Target, a TIGR03618 family F420-dependent PPOX class oxidoreductase from a Chloroflexota bacterium: MPIQLSEEMQSFLSQPIPAVVSTVRKDGSVQMNPIWYDLDGHRIRLNPTTSRRWGKRLDAGAEVTLFFIDPNNMWRWAEIRGRVTGKTQEGGEEHIDTLSRRYLGHDYSDHRTDDPRQVVVVEPLRIGGTIDAT

Starting minibinder, 84 residues: MSKAELARAKAFFAFSAAAKIAKEKGGSFLNSKGSKEEIENLFSEMLENGLDEEEAISFIQFFFNPSKKELKELLEKFRKAKKK

Co-folded model of the target and the binder:
């Protein structure tokens, strides 16, 4: 069953903190990549390029683990296990611009027609870490 | 250590190491500028701490956004040294 993010978690994740996506390779090993993200309600949006291996592993139905660490206070962190609800190129270039403004303060500088951006939507299933009050 | 615990430990290491470099340069975590030597040392430390080459490259790209030339030179230096 998908879960709702607490108000504390939504406040935490609304900050442009770095995230790590954790995906499983064909041989069963885990690969980690640092990424940008944002929130859309209680869902988390990611933005890989089409060629990016971690993004290729995240078709609808895939499970994914996300890890969030406040770089200014490493005691504040969250781990979210989720499921991908969809992946689409629709709005992908607009979304990477939104992420770029969130993290860097300006539009993204490297839009590539030969390797377009995708929006990956993740619904949370399980939450860990130090952010939630309970 | 479970796979999830190992992944978290590697992420903490990578973020902590990058934040230290940014702080020493007076920059922010998201807009760090590292010298060639600092990036090379961090790359080596990431490998020593259990990140593989792909992971370490992705963290270096994320923290420092090196040019394609700089990244190529880093990989060539590392691979040559590894063959020793």

The site is a largely hydrophobic surface of strands and loops. Binder helix 1 lies across target Val20, Phe67, Ile69 and Trp77, while helix 3 follows target Gln31 to Trp36. A binder loop reaches target Pro18, Pro71 and Tyr103, and target Arg25 and Arg53 form a charged edge.

All structures and binding changes here are computed, not measured in the lab. Each design is compared with its template, the best design up to that point.

## Design 1: R8K

Binder Arg8 rests against target Phe67 and Trp77. With R8K, predicted binding is essentially unchanged, and the template keeps arginine. Lysine touches the same rings, suggesting that either aliphatic stem can supply this packing.

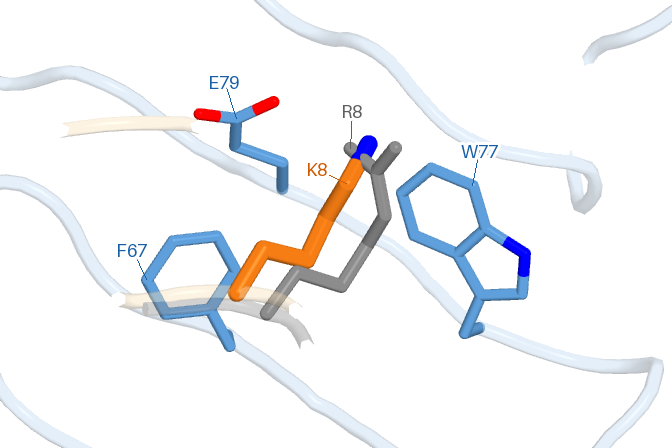
R8K beside target Phe67, Trp77 and Glu79, with the old side chain gray, the new one orange and target residues blue. Dashes in these pictures mark polar contacts in a single prediction; the text counts only contacts that most of the models share.

## Design 2: K3E/F12Y/E55F/S58P

Binder Lys3 and Glu55 hydrogen-bond to the target backbone at Gly28 and Met32, respectively. Binder Phe12 contacts target Ile69 and Trp77, and binder Ser58 grazes target Met32 to Pro34. The design underperforms in silico. Both backbone bonds disappear, although Tyr12 makes one to target Met74. Those losses, or proline's strain on helix 3, may be responsible.

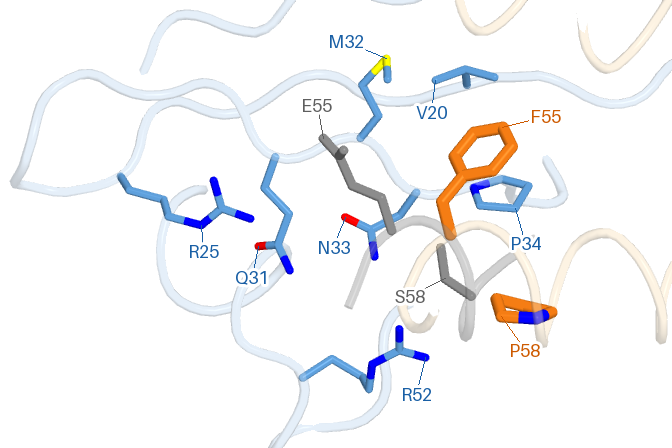
E55F/S58P near target Val20, Gln31, Met32 and Pro34.

## Design 3: K10L/F12Y/S16P/F29D

Binder Lys10, Phe12 and Ser16 together cover target Met32, Ile69, Trp77 and Met74, while binder Phe29 meets target Pro18 and Pro71. Predicted binding is greatly reduced, and no reliable complex emerges. Proline probably disturbs helix 1, and aspartate is a poor partner for nonpolar rings, but neither effect is isolated.

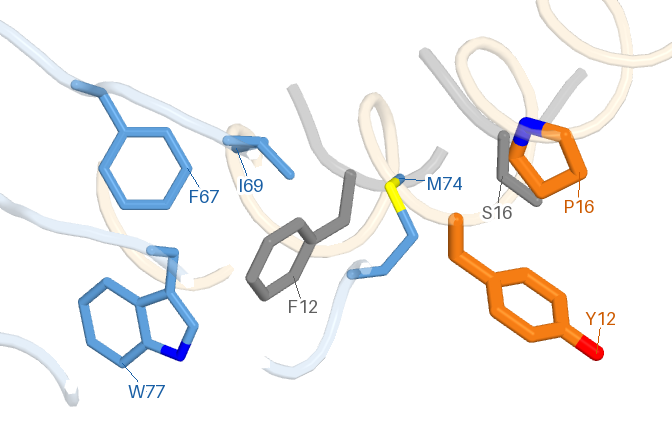
F12Y/S16P overlaid on the template's pose, near target Ile69, Met74 and Trp77.

## Design 4: S16W/F29L/E55D/F59K

Binder Ser16 touches target Met74, and binder Phe29 the two target prolines. In binder helix 3, Glu55 engages target Gln31 and Met32, and Phe59 covers target Val20 and Pro34. This design is far inferior by the score. Its placement is uncertain, though a lysine charge on a hydrophobic patch is one plausible cost.

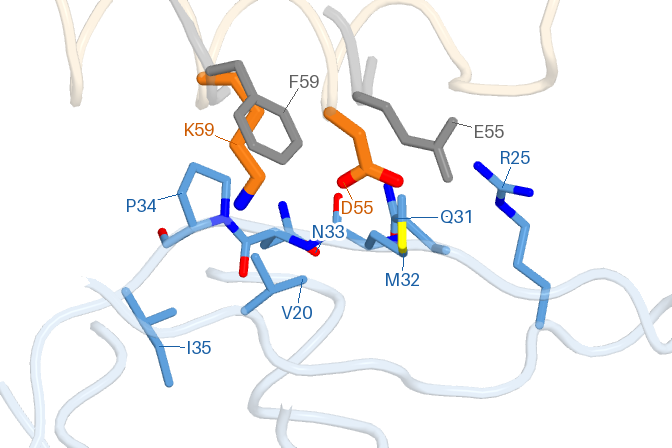
E55D/F59K superimposed on the template's pose, with target Val20, Arg25, Met32 and Pro34.

## Design 5: R8A/F12M/F29R/E55L

Binder Arg8 and Phe12 share target Trp77, binder Phe29 contacts target Pro18 and Pro71, and binder Glu55 bonds to the target backbone. The mutations are predicted to diminish binding sharply. No dependable pose shows why, but together they remove two aromatic rings, a long stem and a hydrogen-bond acceptor.

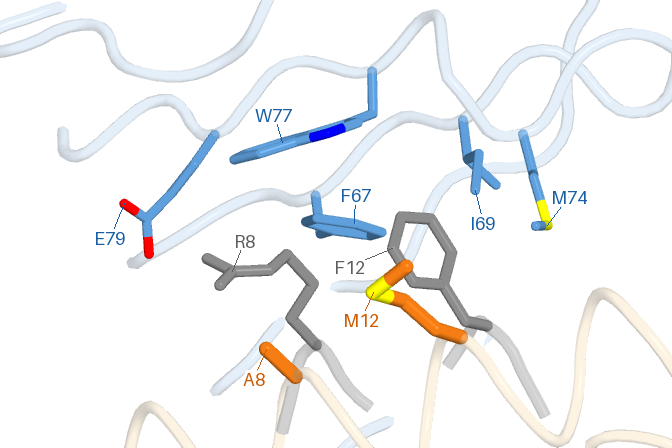
R8A/F12M facing target Phe67, Ile69 and Trp77.

## Design 6: F12Q/E55D/F62L/K72E

In the binder, Phe12 meets target Ile69 and Trp77, Glu55 meets target Gln31 and Met32, and Phe62 spans target Pro18, Pro34, Ile35 and Trp36. Binder Lys72 has no stable target contact. The design is predicted to bind more weakly.

Asp55 retains the backbone bond and gains a salt bridge to target Arg25. However, Gln12 loses target Trp77, and Leu62 loses target Ile35 and Trp36. The lost packing may outweigh the new ion pair.

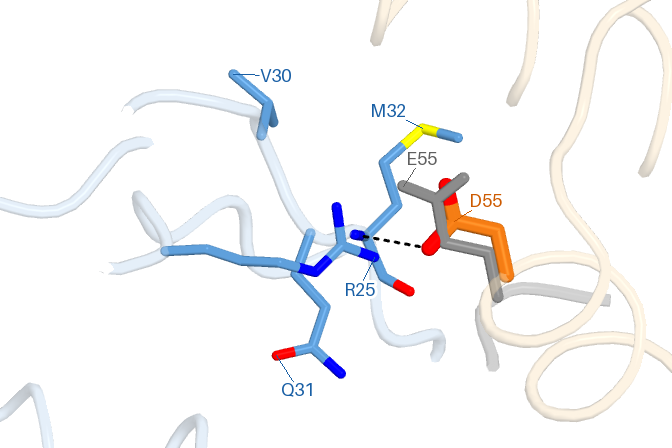
E55D among target Arg25, Gln31 and Met32.

## Design 7: A7R/R8W/K10F

Binder Ala7 and Lys10 contact target Met32, and binder Arg8 lies along target Phe67 and Trp77. The design underperforms severely in silico and cannot be placed with confidence. Three bulky replacements within one helical turn may crowd helix 1 off the surface.

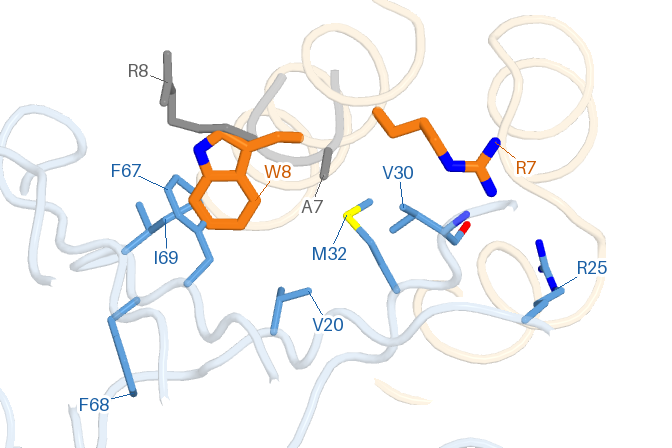
A7R/R8W laid onto the template's pose, near target Val30, Met32 and Phe67.

## Design 8: A7W/F12L/L30I/D52W

In the binder, Ala7 touches target Met32, Phe12 touches target Ile69 and Trp77, Leu30 reaches target Tyr103, and Asp52 pairs with target Arg25. Predicted binding is much reduced. The pose is unresolved, leaving crowding at binder position 7 and removal of the salt bridge as possible causes.

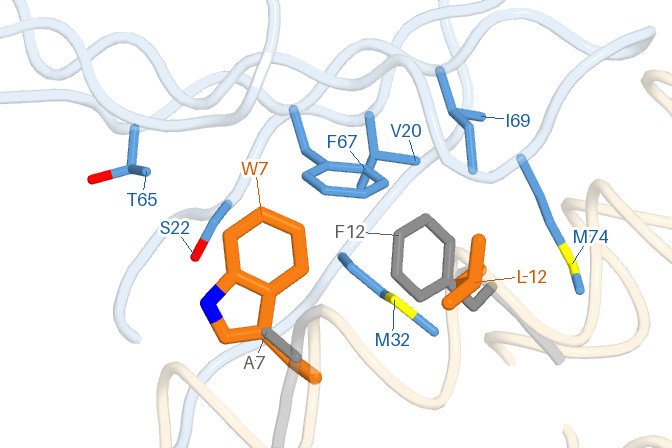
A7W/F12L with target Val20, Met32, Phe67 and Ile69.

## Design 9: F15Y/F29Y/L30V/L47I

Binder Phe15 covers target Pro18, Val20 and Ile69. In the binder loop, Phe29 meets target Pro18 and Pro71, and Leu30 meets target Tyr103; binder Leu47 makes no lasting target contact. The design is superior by the score and becomes the template.

Tyr15 hydrogen-bonds to the backbone of target Ile69. Tyr29 keeps both proline contacts and bonds to target Asn72, while binder Val30 meets target Trp36 and Leu104. Adding hydroxyls while preserving rings may help, although no single mutation can be credited.

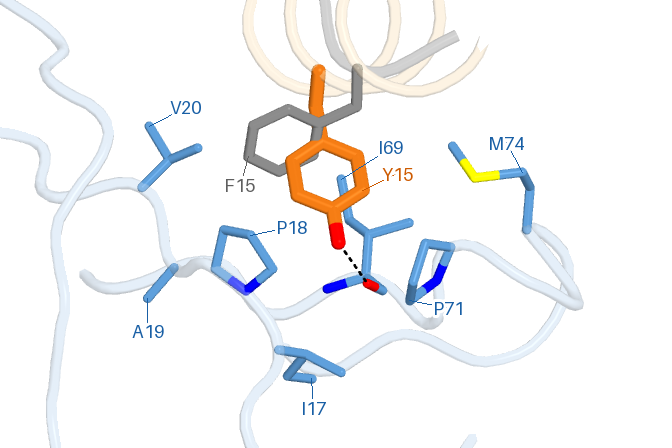
F15Y surrounded by target Pro18, Ile69, Pro71 and Met74.

## Design 10: Y15V

Binder Tyr15 contacts target Pro18, Ile69, Pro71 and Met74, besides making its backbone bond. Y15V is predicted to boost binding and is carried forward.

Valine keeps target Ile69 and Met74. Elsewhere, binder Ala7 gains target Phe67, and binder Tyr29 trades its bond to target Asn72 for one to the backbone of target Pro16. The ring and hydroxyl at position 15 are thus dispensable, perhaps because a compact side chain lets its neighbors settle better.

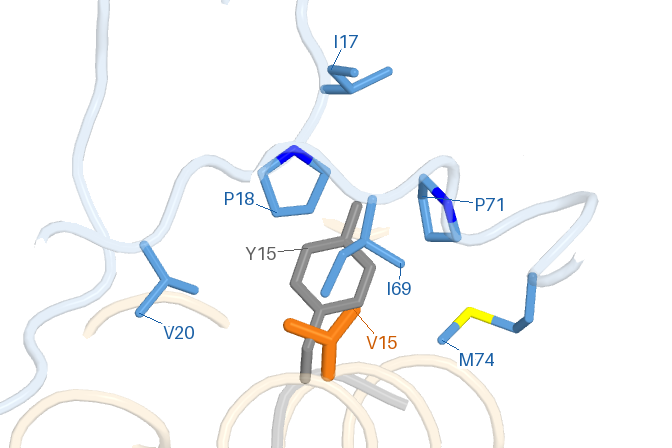
Y15V beside target Pro18, Ile69, Pro71 and Met74.

## Design 11: A11E

Binder Ala11 sits against target Val20 and Phe67. With A11E, the design is predicted to bind far more weakly. Glutamate hydrogen-bonds to target Ser22 but approaches the like charge of target Glu79. The pose shifts, and binder Ala7 and Arg8 lose target Phe67. This snug, nonpolar spot probably tolerates the added bulk and charge poorly, and alanine stays.

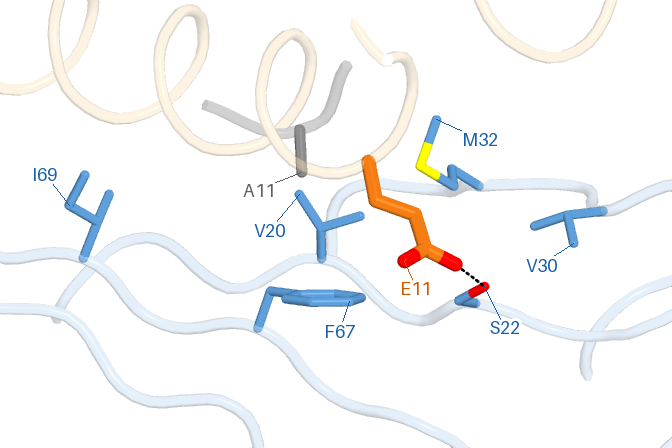
A11E near target Val20, Ser22, Met32 and Phe67.

## Design 12: K10P/Y29W/L51P/F59Y

Binder Lys10 contacts target Met32, which binder Leu51 only brushes. Binder Tyr29 bonds to the target backbone at Pro16 and Ile17, and binder Phe59 covers target Val20 and Pro34. The result is markedly inferior by the score, with no trustworthy pose. The new prolines may distort the binder, and tryptophan lacks the tyrosine hydroxyl.

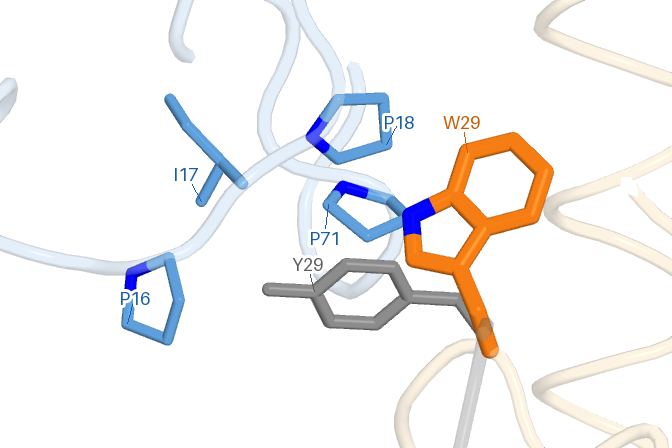
Y29W overlaid on the template's pose, with target Pro16, Ile17, Pro18 and Pro71.

## Design 13: A4L/V30L/F78Y

Binder Ala4 scarcely reaches target Phe67, binder Val30 contacts target Tyr103 and Leu104, and binder Phe78 has no consistent target partner. The design outperforms the template in silico and replaces it.

Leu4 lies against target Thr65 and Phe67, the restored Leu30 touches target Tyr103, and binder Ala7 picks up target Met32. Extending the hydrophobic face of helix 1 is a likely contribution, though the three mutations are not separated.

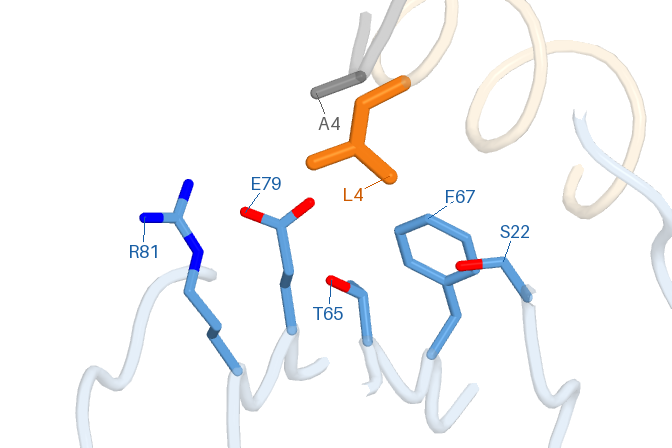
A4L next to target Thr65, Phe67, Glu79 and Arg81.

## Design 14: Y29P/N41A/E55D/F64G

Binder Tyr29 bonds to the backbone of target Pro16 and covers target Pro18 and Pro71. Binder Glu55 engages target Gln31 and Met32, while binder Asn41 and Phe64 lack stable target contacts. Predicted binding is strongly reduced.

Pro29 retains only target Pro71, and binder Lys23 loses hydrogen bonds to target Pro71 and Asn72. Asp55 again pairs with target Arg25. A disrupted loop could explain the result, as could glycine loosening helix 3.

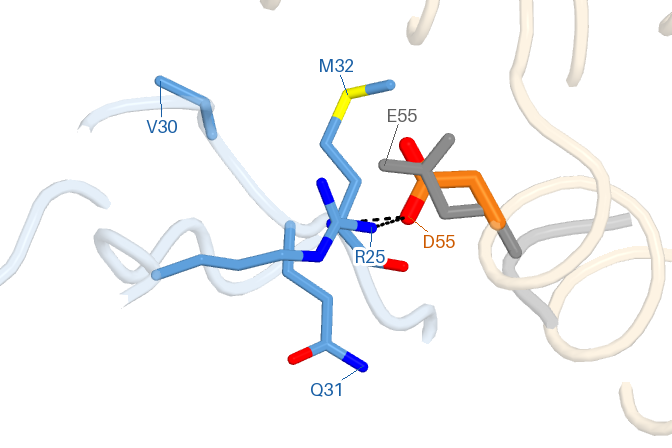
E55D alongside target Arg25, Val30, Gln31 and Met32.

## Design 15: L4Q/F12H/A19G/F59Y

In the binder, Leu4 contacts target Thr65 and Phe67, Phe12 contacts target Ile69 and Trp77, Ala19 grazes target Pro71, and Phe59 covers target Val20 and Pro34. The mutations are predicted to diminish binding greatly.

Gln4 makes only glancing contact, whereas His12 and Tyr59 keep their predecessors' partners. The contacts explain the size of the loss only partly; greater polarity and a glycine in helix 1 may add to it.

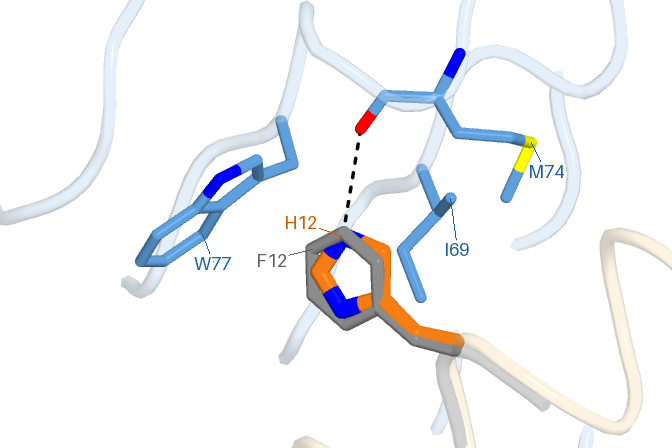
F12H against target Ile69, Met74 and Trp77.

## Design 16: R8L/K10V/E54H/F62Y

Binder Arg8 and Glu54 form salt bridges with target Glu79 and Arg53, respectively. Binder Lys10 touches target Met32, and binder Phe62 spans target Pro18 and Pro34 to Trp36. The design underperforms heavily in silico and has no well-defined placement. Removing both ion pairs, or introducing a hydroxyl among nonpolar residues, may be the cause.

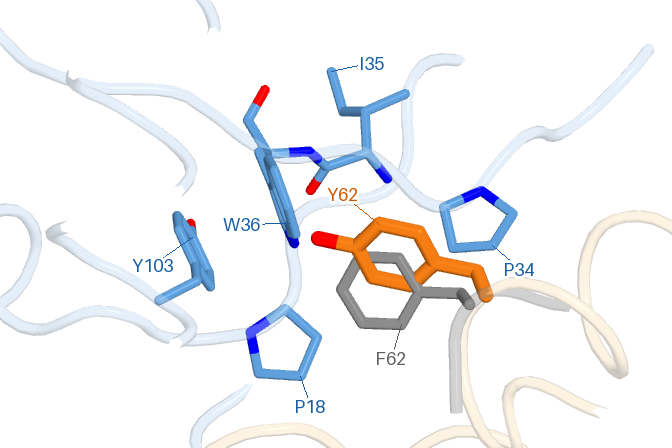
F62Y superimposed on the template's pose, near target Pro18, Pro34, Ile35 and Trp36.

## The resulting binder

Design 13 is the best overall and is predicted to bind far more tightly than the start. It carries A4L/F15V/F29Y/L47I/F78Y.

Final sequence: MSKLELARAKAFFAVSAAAKIAKEKGGSYLNSKGSKEEIENLFSEMIENGLDEEEAISFIQFFFNPSKKELKELLEKYRKAKKK

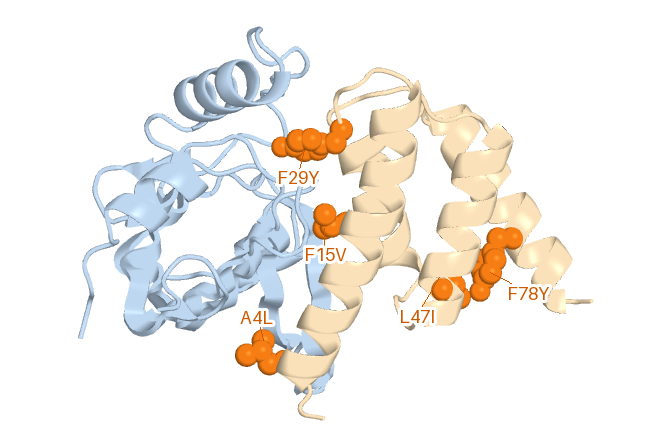
The final complex, with the target pale blue, the binder pale orange and side chains that differ from the start as orange spheres.

The predictions favor a nonpolar face on binder helix 1 with carefully matched sizes: leucine at 4, alanine at 7 and 11, phenylalanine at 12 and valine at 15. Single mutations support alanine over glutamate at 11 and valine over tyrosine at 15, and allow arginine or lysine at 8. The other preferences are inferred from contacts and combined mutations.

Beyond that helix, the favored binder has Tyr29 against the target's prolines, an aliphatic residue at 30, and Phe59 and Phe62 around target Pro34. Binder Asp52 and Glu54 complement the target's arginines, and binder Glu55 holds the backbone of target Met32. The predictions argue against bulk at binder positions 7 and 11, charge on the hydrophobic patches, and proline or glycine in the contacting helices. An added hydrogen bond or salt bridge should not be expected to repay lost packing.